User: The target is a response regulator transcription factor from Actinomycetes, possibly just one domain of it, and the binder is a nanobody, numbered sequentially along its chain.

Target: PGAALTARELEVLALVAEGRTNDEIAHELFLSRATVKTHLVHVYDKLGAPSRTAAVAEARRRGLLRG

Starting nanobody: QVQLVESGGGLVQAGDSLRLSCAASGRTFSRYDMGWFRQALGKEREFVAVIEGGSGSTYYTDSVKGRFTISRDNAKNTVYLQMNSLKPEDTAVYYCARGPTNVNAGIYQKETYYYWGQGTQVTVSS

A model of the two together, with the target as the first chain:
Amino acid sequence: PGAALTARELEVLALVAEGRTNDEIAHELFLSRATVKTHLVHVYDKLGAPSRTAAVAEARRRGLLRG
Amino acid sequence: QVQLVESGGGLVQAGDSLRLSCAASGRTFSRYDMGWFRQALGKEREFVAVIEGGSGSTYYTDSVKGRFTISRDNAKNTVYLQMNSLKPEDTAVYYCARGPTNVNAGIYQKETYYYWGQGTQVTVSS
Repeated sequence: PGAALTARELEVLALVAEGRTNDEIAHELFLSRATVKTHLVHVYDKLGAPSRTAAVAEARRRGLLRG
Repeated sequence: QVQLVESGGGLVQAGDSLRLSCAASGRTFSRYDMGWFRQALGKEREFVAVIEGGSGSTYYTDSVKGRFTISRDNAKNTVYLQMNSLKPEDTAVYYCARGPTNVNAGIYQKETYYYWGQGTQVTVSS
């Protein structure tokens, strides 16, 4: 796949994988909740994932996340 | 907001040592990967070193291995680059960068890092 995750998308994805809610991610990264949702839509599209759980699973299969 | 402020740059002679510091603001410093990149005049910003959040594992570009040491002090939210046996080829602006938590891919690539400092100049004369 040619669509790489951006630095911001990687930050959001890493926090999703830690089990953080969208509100917690927004707080940590100094973003609005709406902005976090926009990043997640792009992450899902780039990973070909239909859900939050599927996105984390796909990221782990690709070796994007430690652990 | 996350801010990164580098210091410790200067003009030195080949063979000298310098220690760069990067003071970081923000929460949970210890979980984030911290890196040093450098940019020589007319060249792209290139990876120098990274220290992983959590584990503290370190990685270096080949040209600096054995000469440079990255370290961090989580109590002070600071990352360091100890530069020994400096060469004219090390002349560059050195940038501190903060990466995400627990990401494998692209730790050597500037595109993985969202937060950057303003840079500190290191000039090594022969």

Reply: All structures and effects of edits here are inferred from computer predictions, not measured.

User: In the nanobody, Asp33 forms a salt bridge with the target's Arg66, and Thr101 hydrogen-bonds to the target's Glu18. What is the predicted outcome of D33S/T101E on complex formation?

Reply: Complex formation is predicted to be disfavoured, with no reliable binding pose. Serine gives up the charge pairing and glutamate brings a like charge toward Glu18, so either edit could be responsible.

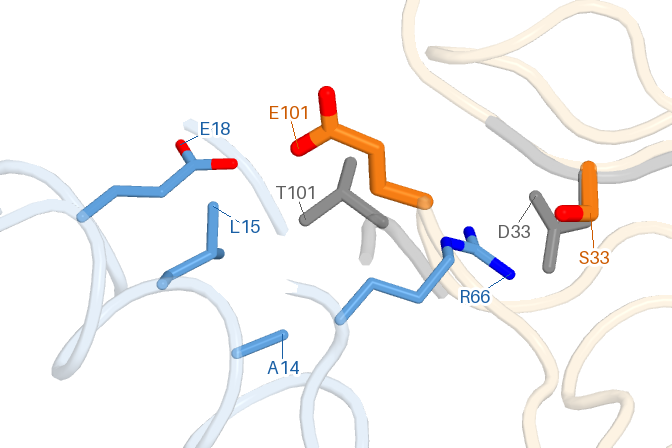
D33S/T101E laid onto the earlier pose near the target's Glu18 and Arg66, with old side chains gray, new ones orange and target residues blue. Dashes in these pictures mark polar contacts in a single prediction; some don't hold up in repeat predictions, and the text doesn't count them.

User: The nanobody's Arg98 only grazes the target's Glu11. Is the R98A mutant predicted to bind more strongly?

Reply: No, it is predicted to bind more weakly, and its placement becomes uncertain. So faint a contact hardly explains that; the arginine may support the CDR3 loop or complement the nearby negative charge.

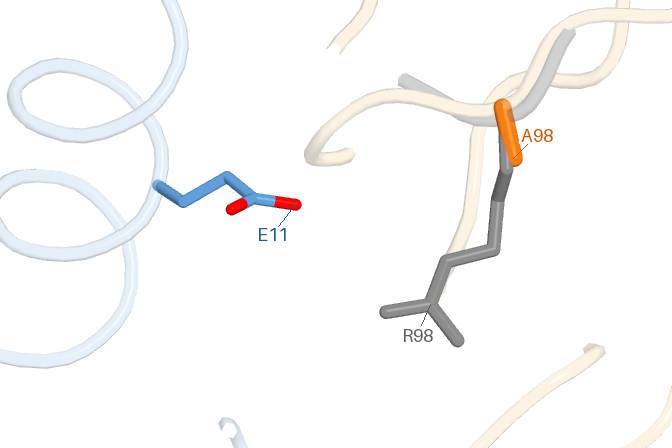
R98A laid onto the earlier pose beside the target's Glu11.

User: Tyr32, in CDR1, hydrogen-bonds to the target's Glu28. Is the effect of Y32K on predicted affinity positive, negative or null?

Reply: Negative, and no dependable complex emerges. Lysine could in principle pair with Glu28, so the rigid ring and its hydroxyl may matter more here than an opposite charge.

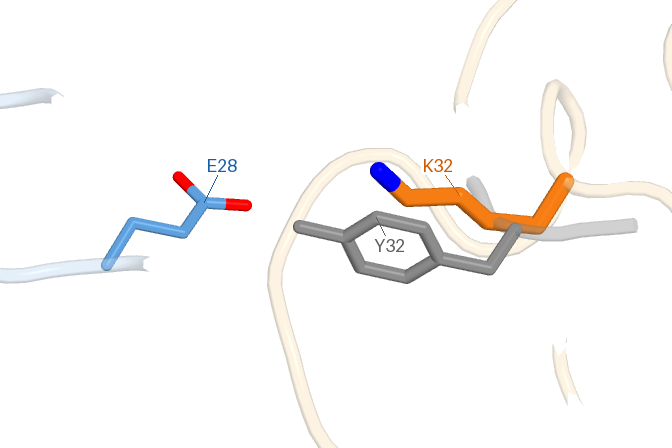
Y32K beside the target's Glu28.

User: Val103, in CDR3, rests against the target's Leu10 and hydrogen-bonds through its backbone to Arg66. Does V103N disrupt association?

Reply: Yes, association is predicted to be disrupted, leaving the pose unresolved. Asparagine can offer the same backbone, so the likely problem is a polar amide against a greasy leucine.

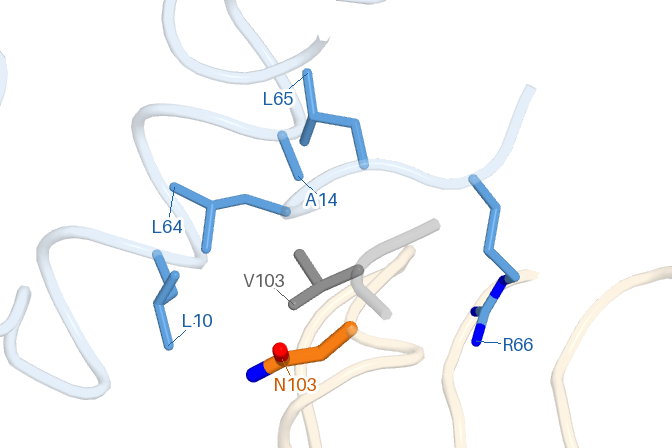
V103N laid onto the earlier pose near the target's Leu10 and Arg66.

User: The nanobody's Tyr114 lies against the target's Arg8. How should Y114N affect complex formation?

Reply: The prediction goes against it, without settling on a pose. A small polar side chain probably cannot replace the nonpolar surface that tyrosine lays along the arginine.

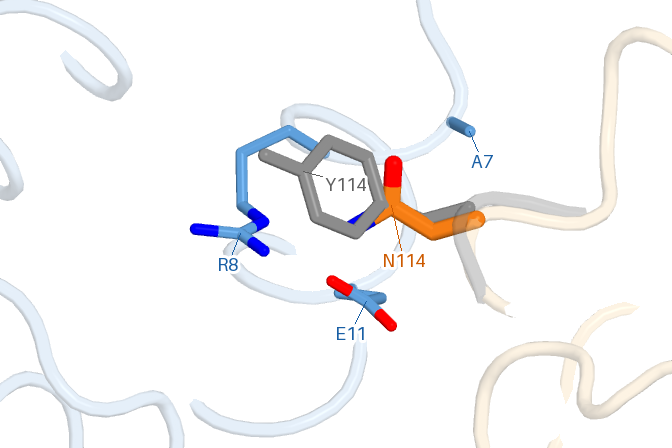
Y114N near the target's Ala7, Arg8 and Glu11.

User: In CDR3, Pro100 contacts the target's Leu10 and Glu11, while Asn102 hydrogen-bonds to Glu18 and, backbone to backbone, to Arg66. Is P100V/N102V predicted to bind more strongly?

Reply: No, weaker binding is expected, with no trustworthy arrangement. Losing proline's rigidity or placing a branched side chain at 102 could distort the loop, but this mutant cannot separate the two.

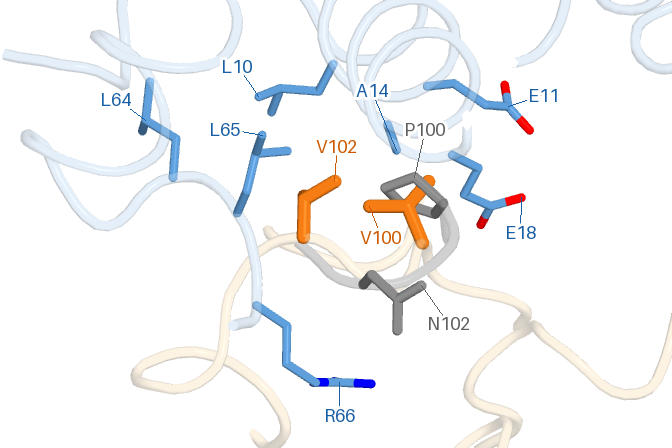
P100V/N102V near the target's Leu10, Glu11, Glu18 and Arg66.

User: Take N102E alone, at the residue bonded to the target's Glu18 and Arg66. Is its predicted effect on affinity positive, negative or null?

Reply: Negative, and the docking is unreliable. Glutamate is longer than asparagine and shares Glu18's charge, so crowding and repulsion are both plausible.

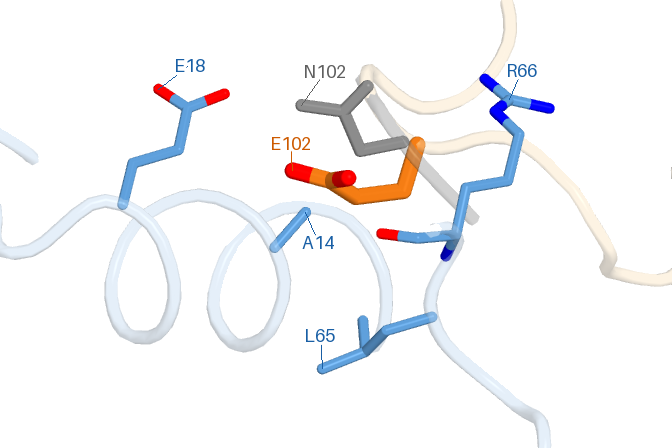
N102E laid onto the earlier pose near the target's Glu18 and Arg66.

User: The nanobody's Tyr32 bonds to the target's Glu28. Its Asn104 hydrogen-bonds to the backbone of the target's Gly63 and Leu64 and leans on Arg66. Does Y32I/N104H disrupt association?

Reply: Yes, disruption is predicted, and no clear pose remains. Isoleucine cannot bond to Glu28, and histidine may fit poorly along the target's loop; the share of each is unknown.

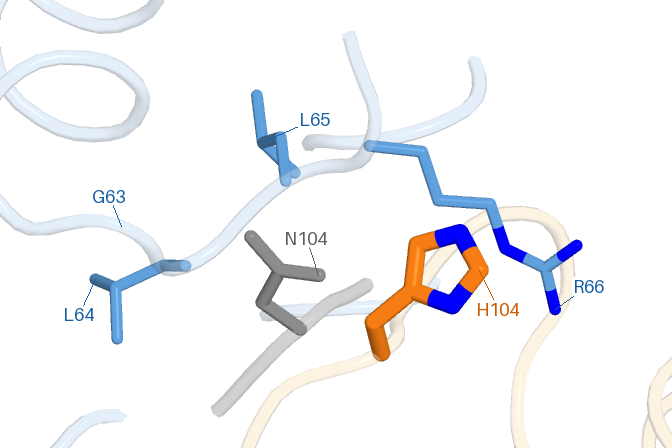
N104H near the target's Gly63, Leu64, Leu65 and Arg66.

User: Back to the nanobody's Tyr114, against the target's Arg8. What does Y114E do to complex formation?

Reply: Complex formation is predicted to be disfavoured, with the nanobody's position in doubt. Glutamate might pair with Arg8, but the target's Glu11 is also close. As with asparagine, lost nonpolar contact is a likely cause.

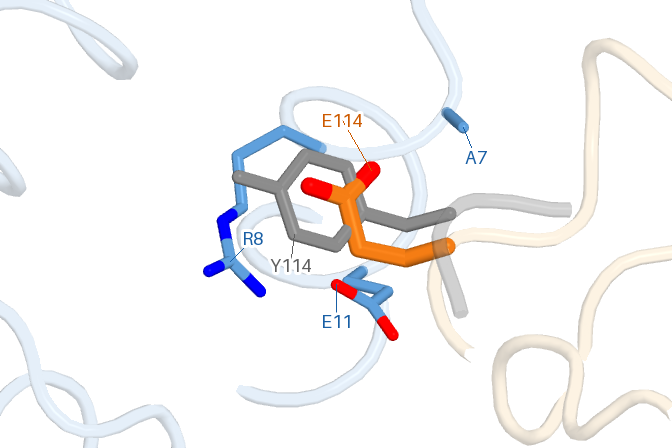
Y114E near the target's Ala7, Arg8 and Glu11.

User: The nanobody's Thr101 and Asn102 both hydrogen-bond to the target's Glu18, and Asn102 also pairs with Arg66's backbone. Is T101N/N102D predicted to bind more strongly?

Reply: No, the prediction is for weaker binding, without a credible pose. Aspartate would put an acid beside Glu18, as N102E does, though the edit at 101 may contribute.

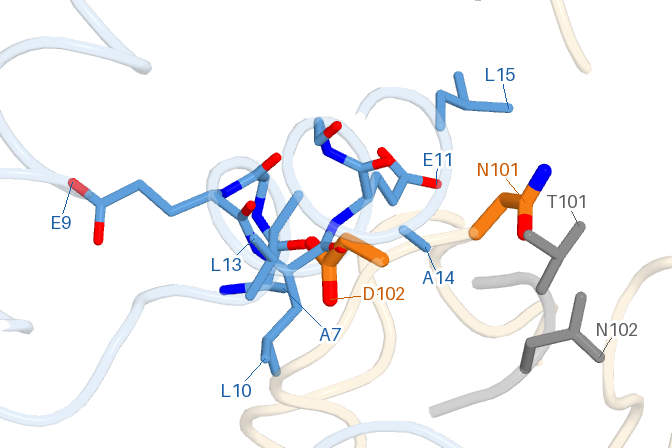
T101N/N102D laid onto the earlier pose by the target's helix from Ala7 to Leu15.

User: The nanobody's Tyr115 hydrogen-bonds to the target's Arg8. Is Y115R positive, negative or null for predicted affinity?

Reply: Negative, with no well-defined complex. The edit removes the ring and probably sets one positive charge against another. The starting nanobody is still the current lead.

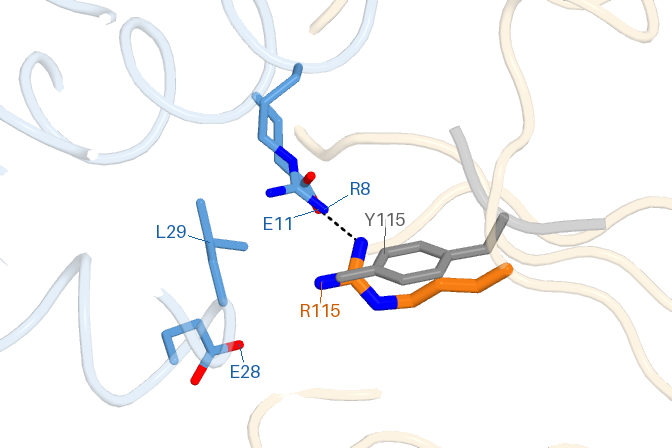
Y115R near the target's Arg8, Glu11, Glu28 and Leu29.

User: The nanobody's Thr28 hydrogen-bonds to the target's Glu28, and its Asn102 bonds to Glu18 and the Arg66 backbone. Does T28R/N102G disrupt association?

Reply: No, association is predicted to be promoted, and this mutant becomes the current lead. Arg28 forms salt bridges with the target's Glu18 and Glu28, despite approaching the like-charged Arg20. Gly102 loses the Glu18 bond but keeps the backbone pairing. Elsewhere, the nanobody's Arg98 gains a salt bridge with Glu11, and its Ala105 a backbone bond with Leu64. Better charge pairing and a less crowded loop could both help, but neither edit can be credited alone.

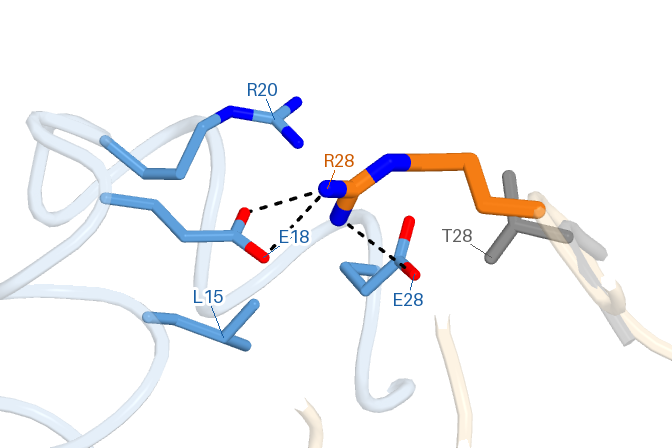
T28R near the target's Leu15, Glu18, Arg20 and Glu28.

User: In the current lead, Thr101 touches and hydrogen-bonds to the target's Glu18. What is the outcome of T101P for complex formation?

Reply: Complex formation is predicted to be favoured, so the edit is kept. Pro101 sits against the target's Ala14, giving up the Glu18 bond, and the nanobody's Ala105 loses its new backbone bond. Nonpolar contact and a stiffer loop apparently outweigh those losses.

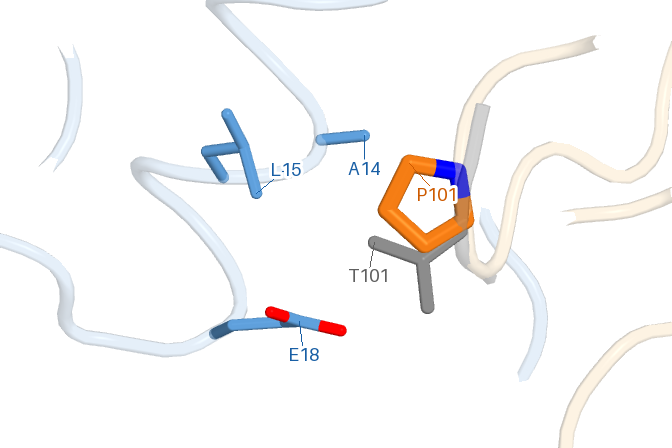
T101P near the target's Ala14, Leu15 and Glu18.

User: The current lead still has Tyr114 against the target's Arg8. Is Y114I predicted to bind more strongly?

Reply: Yes, stronger binding is predicted, and it becomes the current lead. Ile114 nestles against the target's Ala7, Arg8 and Glu11, while the nanobody's Asn104 gains a bond to Leu65's backbone. Set beside the earlier asparagine and glutamate mutants, this suggests a need for hydrophobic contact, which even charged residues offer along their carbon stems.

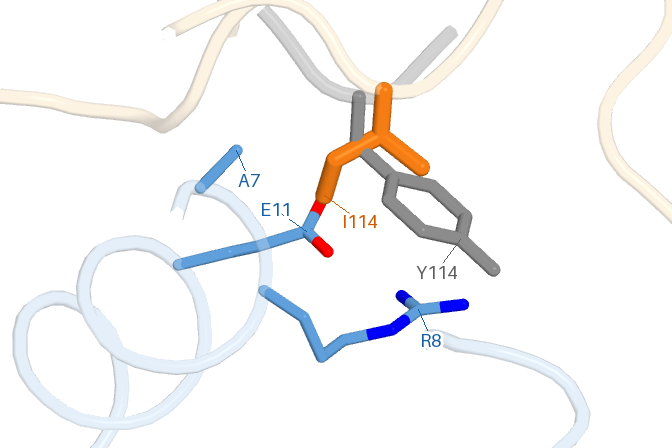
Y114I near the target's Ala7, Arg8 and Glu11.

User: The nanobody's Pro101 now contacts the target's Glu11, Ala14 and Leu15. Is P101A positive, negative or null for predicted affinity?

Reply: Negative, so proline stays. Ala101 merely brushes the target's Ala14 and Glu18, and the neighbouring Pro100 loses contact with Leu10. The ring probably both fills the space and holds the loop in shape.

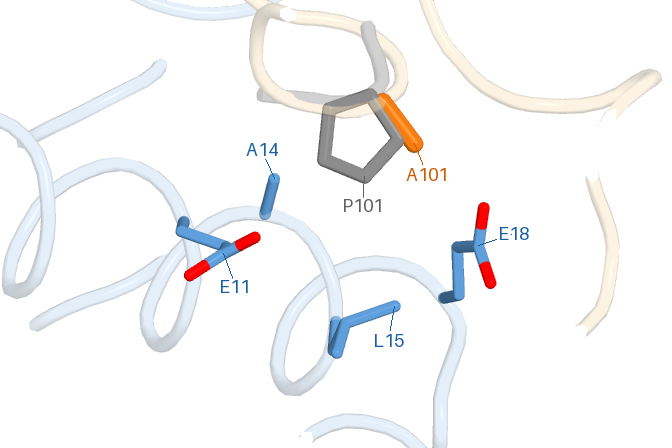
P101A near the target's Glu11, Ala14, Leu15 and Glu18.

User: The nanobody's Gly102 pairs backbone to backbone with the target's Arg66. Does G102D disrupt association?

Reply: Yes, severe disruption is predicted, and no convincing pose survives. Aspartate adds bulk and a negative charge near the target's Glu18, and may also resist a backbone shape that glycine adopts easily.

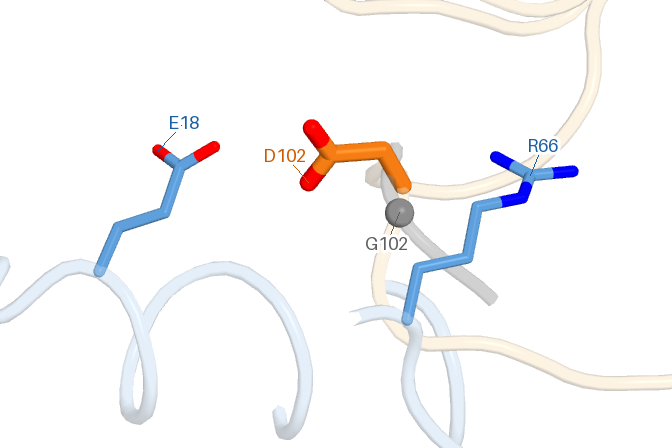
G102D laid onto the earlier pose near the target's Glu18 and Arg66.

User: Besides that Gly102 pairing, the nanobody's Asn104 bonds to the target's backbone at Gly63, Leu64 and Leu65 and touches Arg66. How does G102V/N104V affect complex formation?

Reply: Complex formation is predicted to be strongly disfavoured. Val102 only skims the target's Leu64 and Arg66, and Val104 just rests on Gly63, so their hydrogen bonds are gone. The nanobody's Val103 also leaves Leu10, and its Val2 leaves Phe30. Either valine could be prying the loops apart.

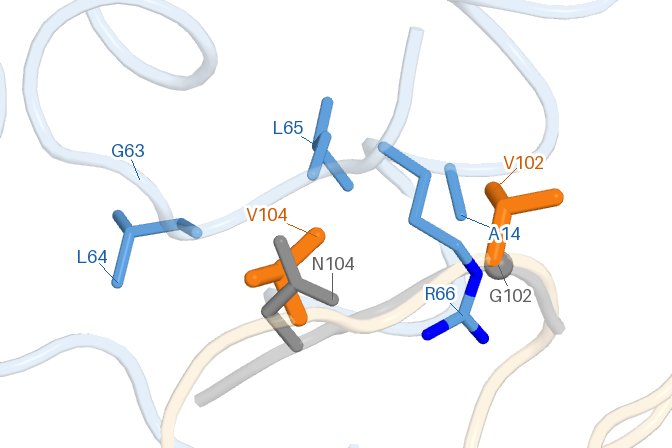
G102V/N104V near the target's Ala14 and its loop from Gly63 to Arg66.

User: The nanobody's Arg27 hydrogen-bonds to the target's His27 and lies against His27, Glu28 and Phe30. Its Glu52, in CDR2, touches Arg66 and forms a salt bridge with it. Is R27Y/E52L predicted to bind more strongly?

Reply: Yes, tighter binding is predicted, making this the current lead. Tyr27 covers the same target residues without the hydrogen bonds, and Leu52 stays against Arg66, which still pairs with the nanobody's Asp33. Asn104 loses its Leu65 bond. Packing may matter more than the lost polar contacts, though the edits' contributions cannot be separated.

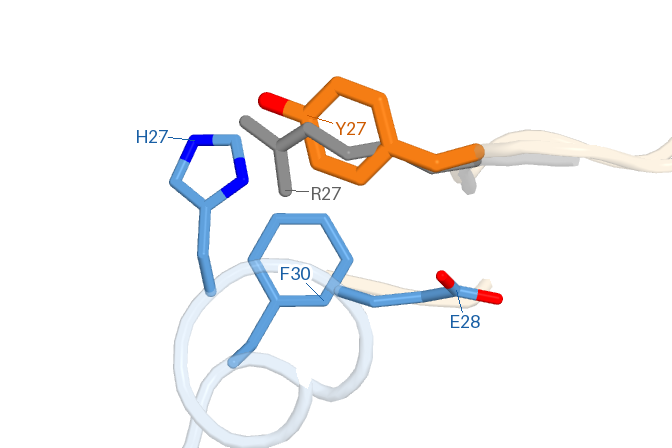
R27Y near the target's His27, Glu28 and Phe30.

User: Which design is best overall, and what does this target want from a binder?

Reply: The best carries R27Y/T28R/E52L/T101P/N102G/Y114I. It has a confidently modelled interface and is predicted to bind far better than the starting nanobody.

Final nanobody: QVQLVESGGGLVQAGDSLRLSCAASGYRFSRYDMGWFRQALGKEREFVAVILGGSGSTYYTDSVKGRFTISRDNAKNTVYLQMNSLKPEDTAVYYCARGPPGVNAGIYQKETYIYWGQGTQVTVSS

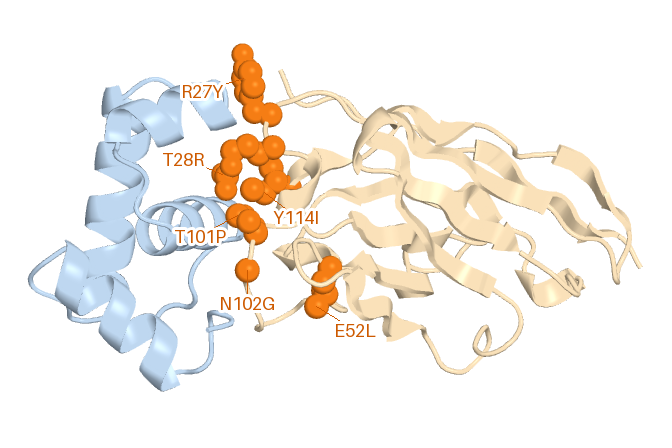
The final complex, with the target pale blue, the nanobody pale orange and the changed side chains as orange spheres.

The predictions favour a CDR3 with prolines at 100 and 101 and hydrophobic residues at 103 and 114, covering the target's helix from Ala7 to Leu15. Glycine at 102 and asparagine at 104 suit backbone pairing with the target's Arg66 and Leu64.

Around that core, they favour the nanobody's Arg28 and Arg31 facing Glu18, Arg98 and Tyr115 facing Glu11, Tyr32 facing Glu28, and Asp33 facing Arg66. Tyr27 and Leu52 add packing, though they are tested only as a pair.

They disfavour acids near the target's Glu18, bulk at the nanobody's position 102, polar replacements at 103 or 114, and exchanging Tyr32 or Tyr115 for a positive residue.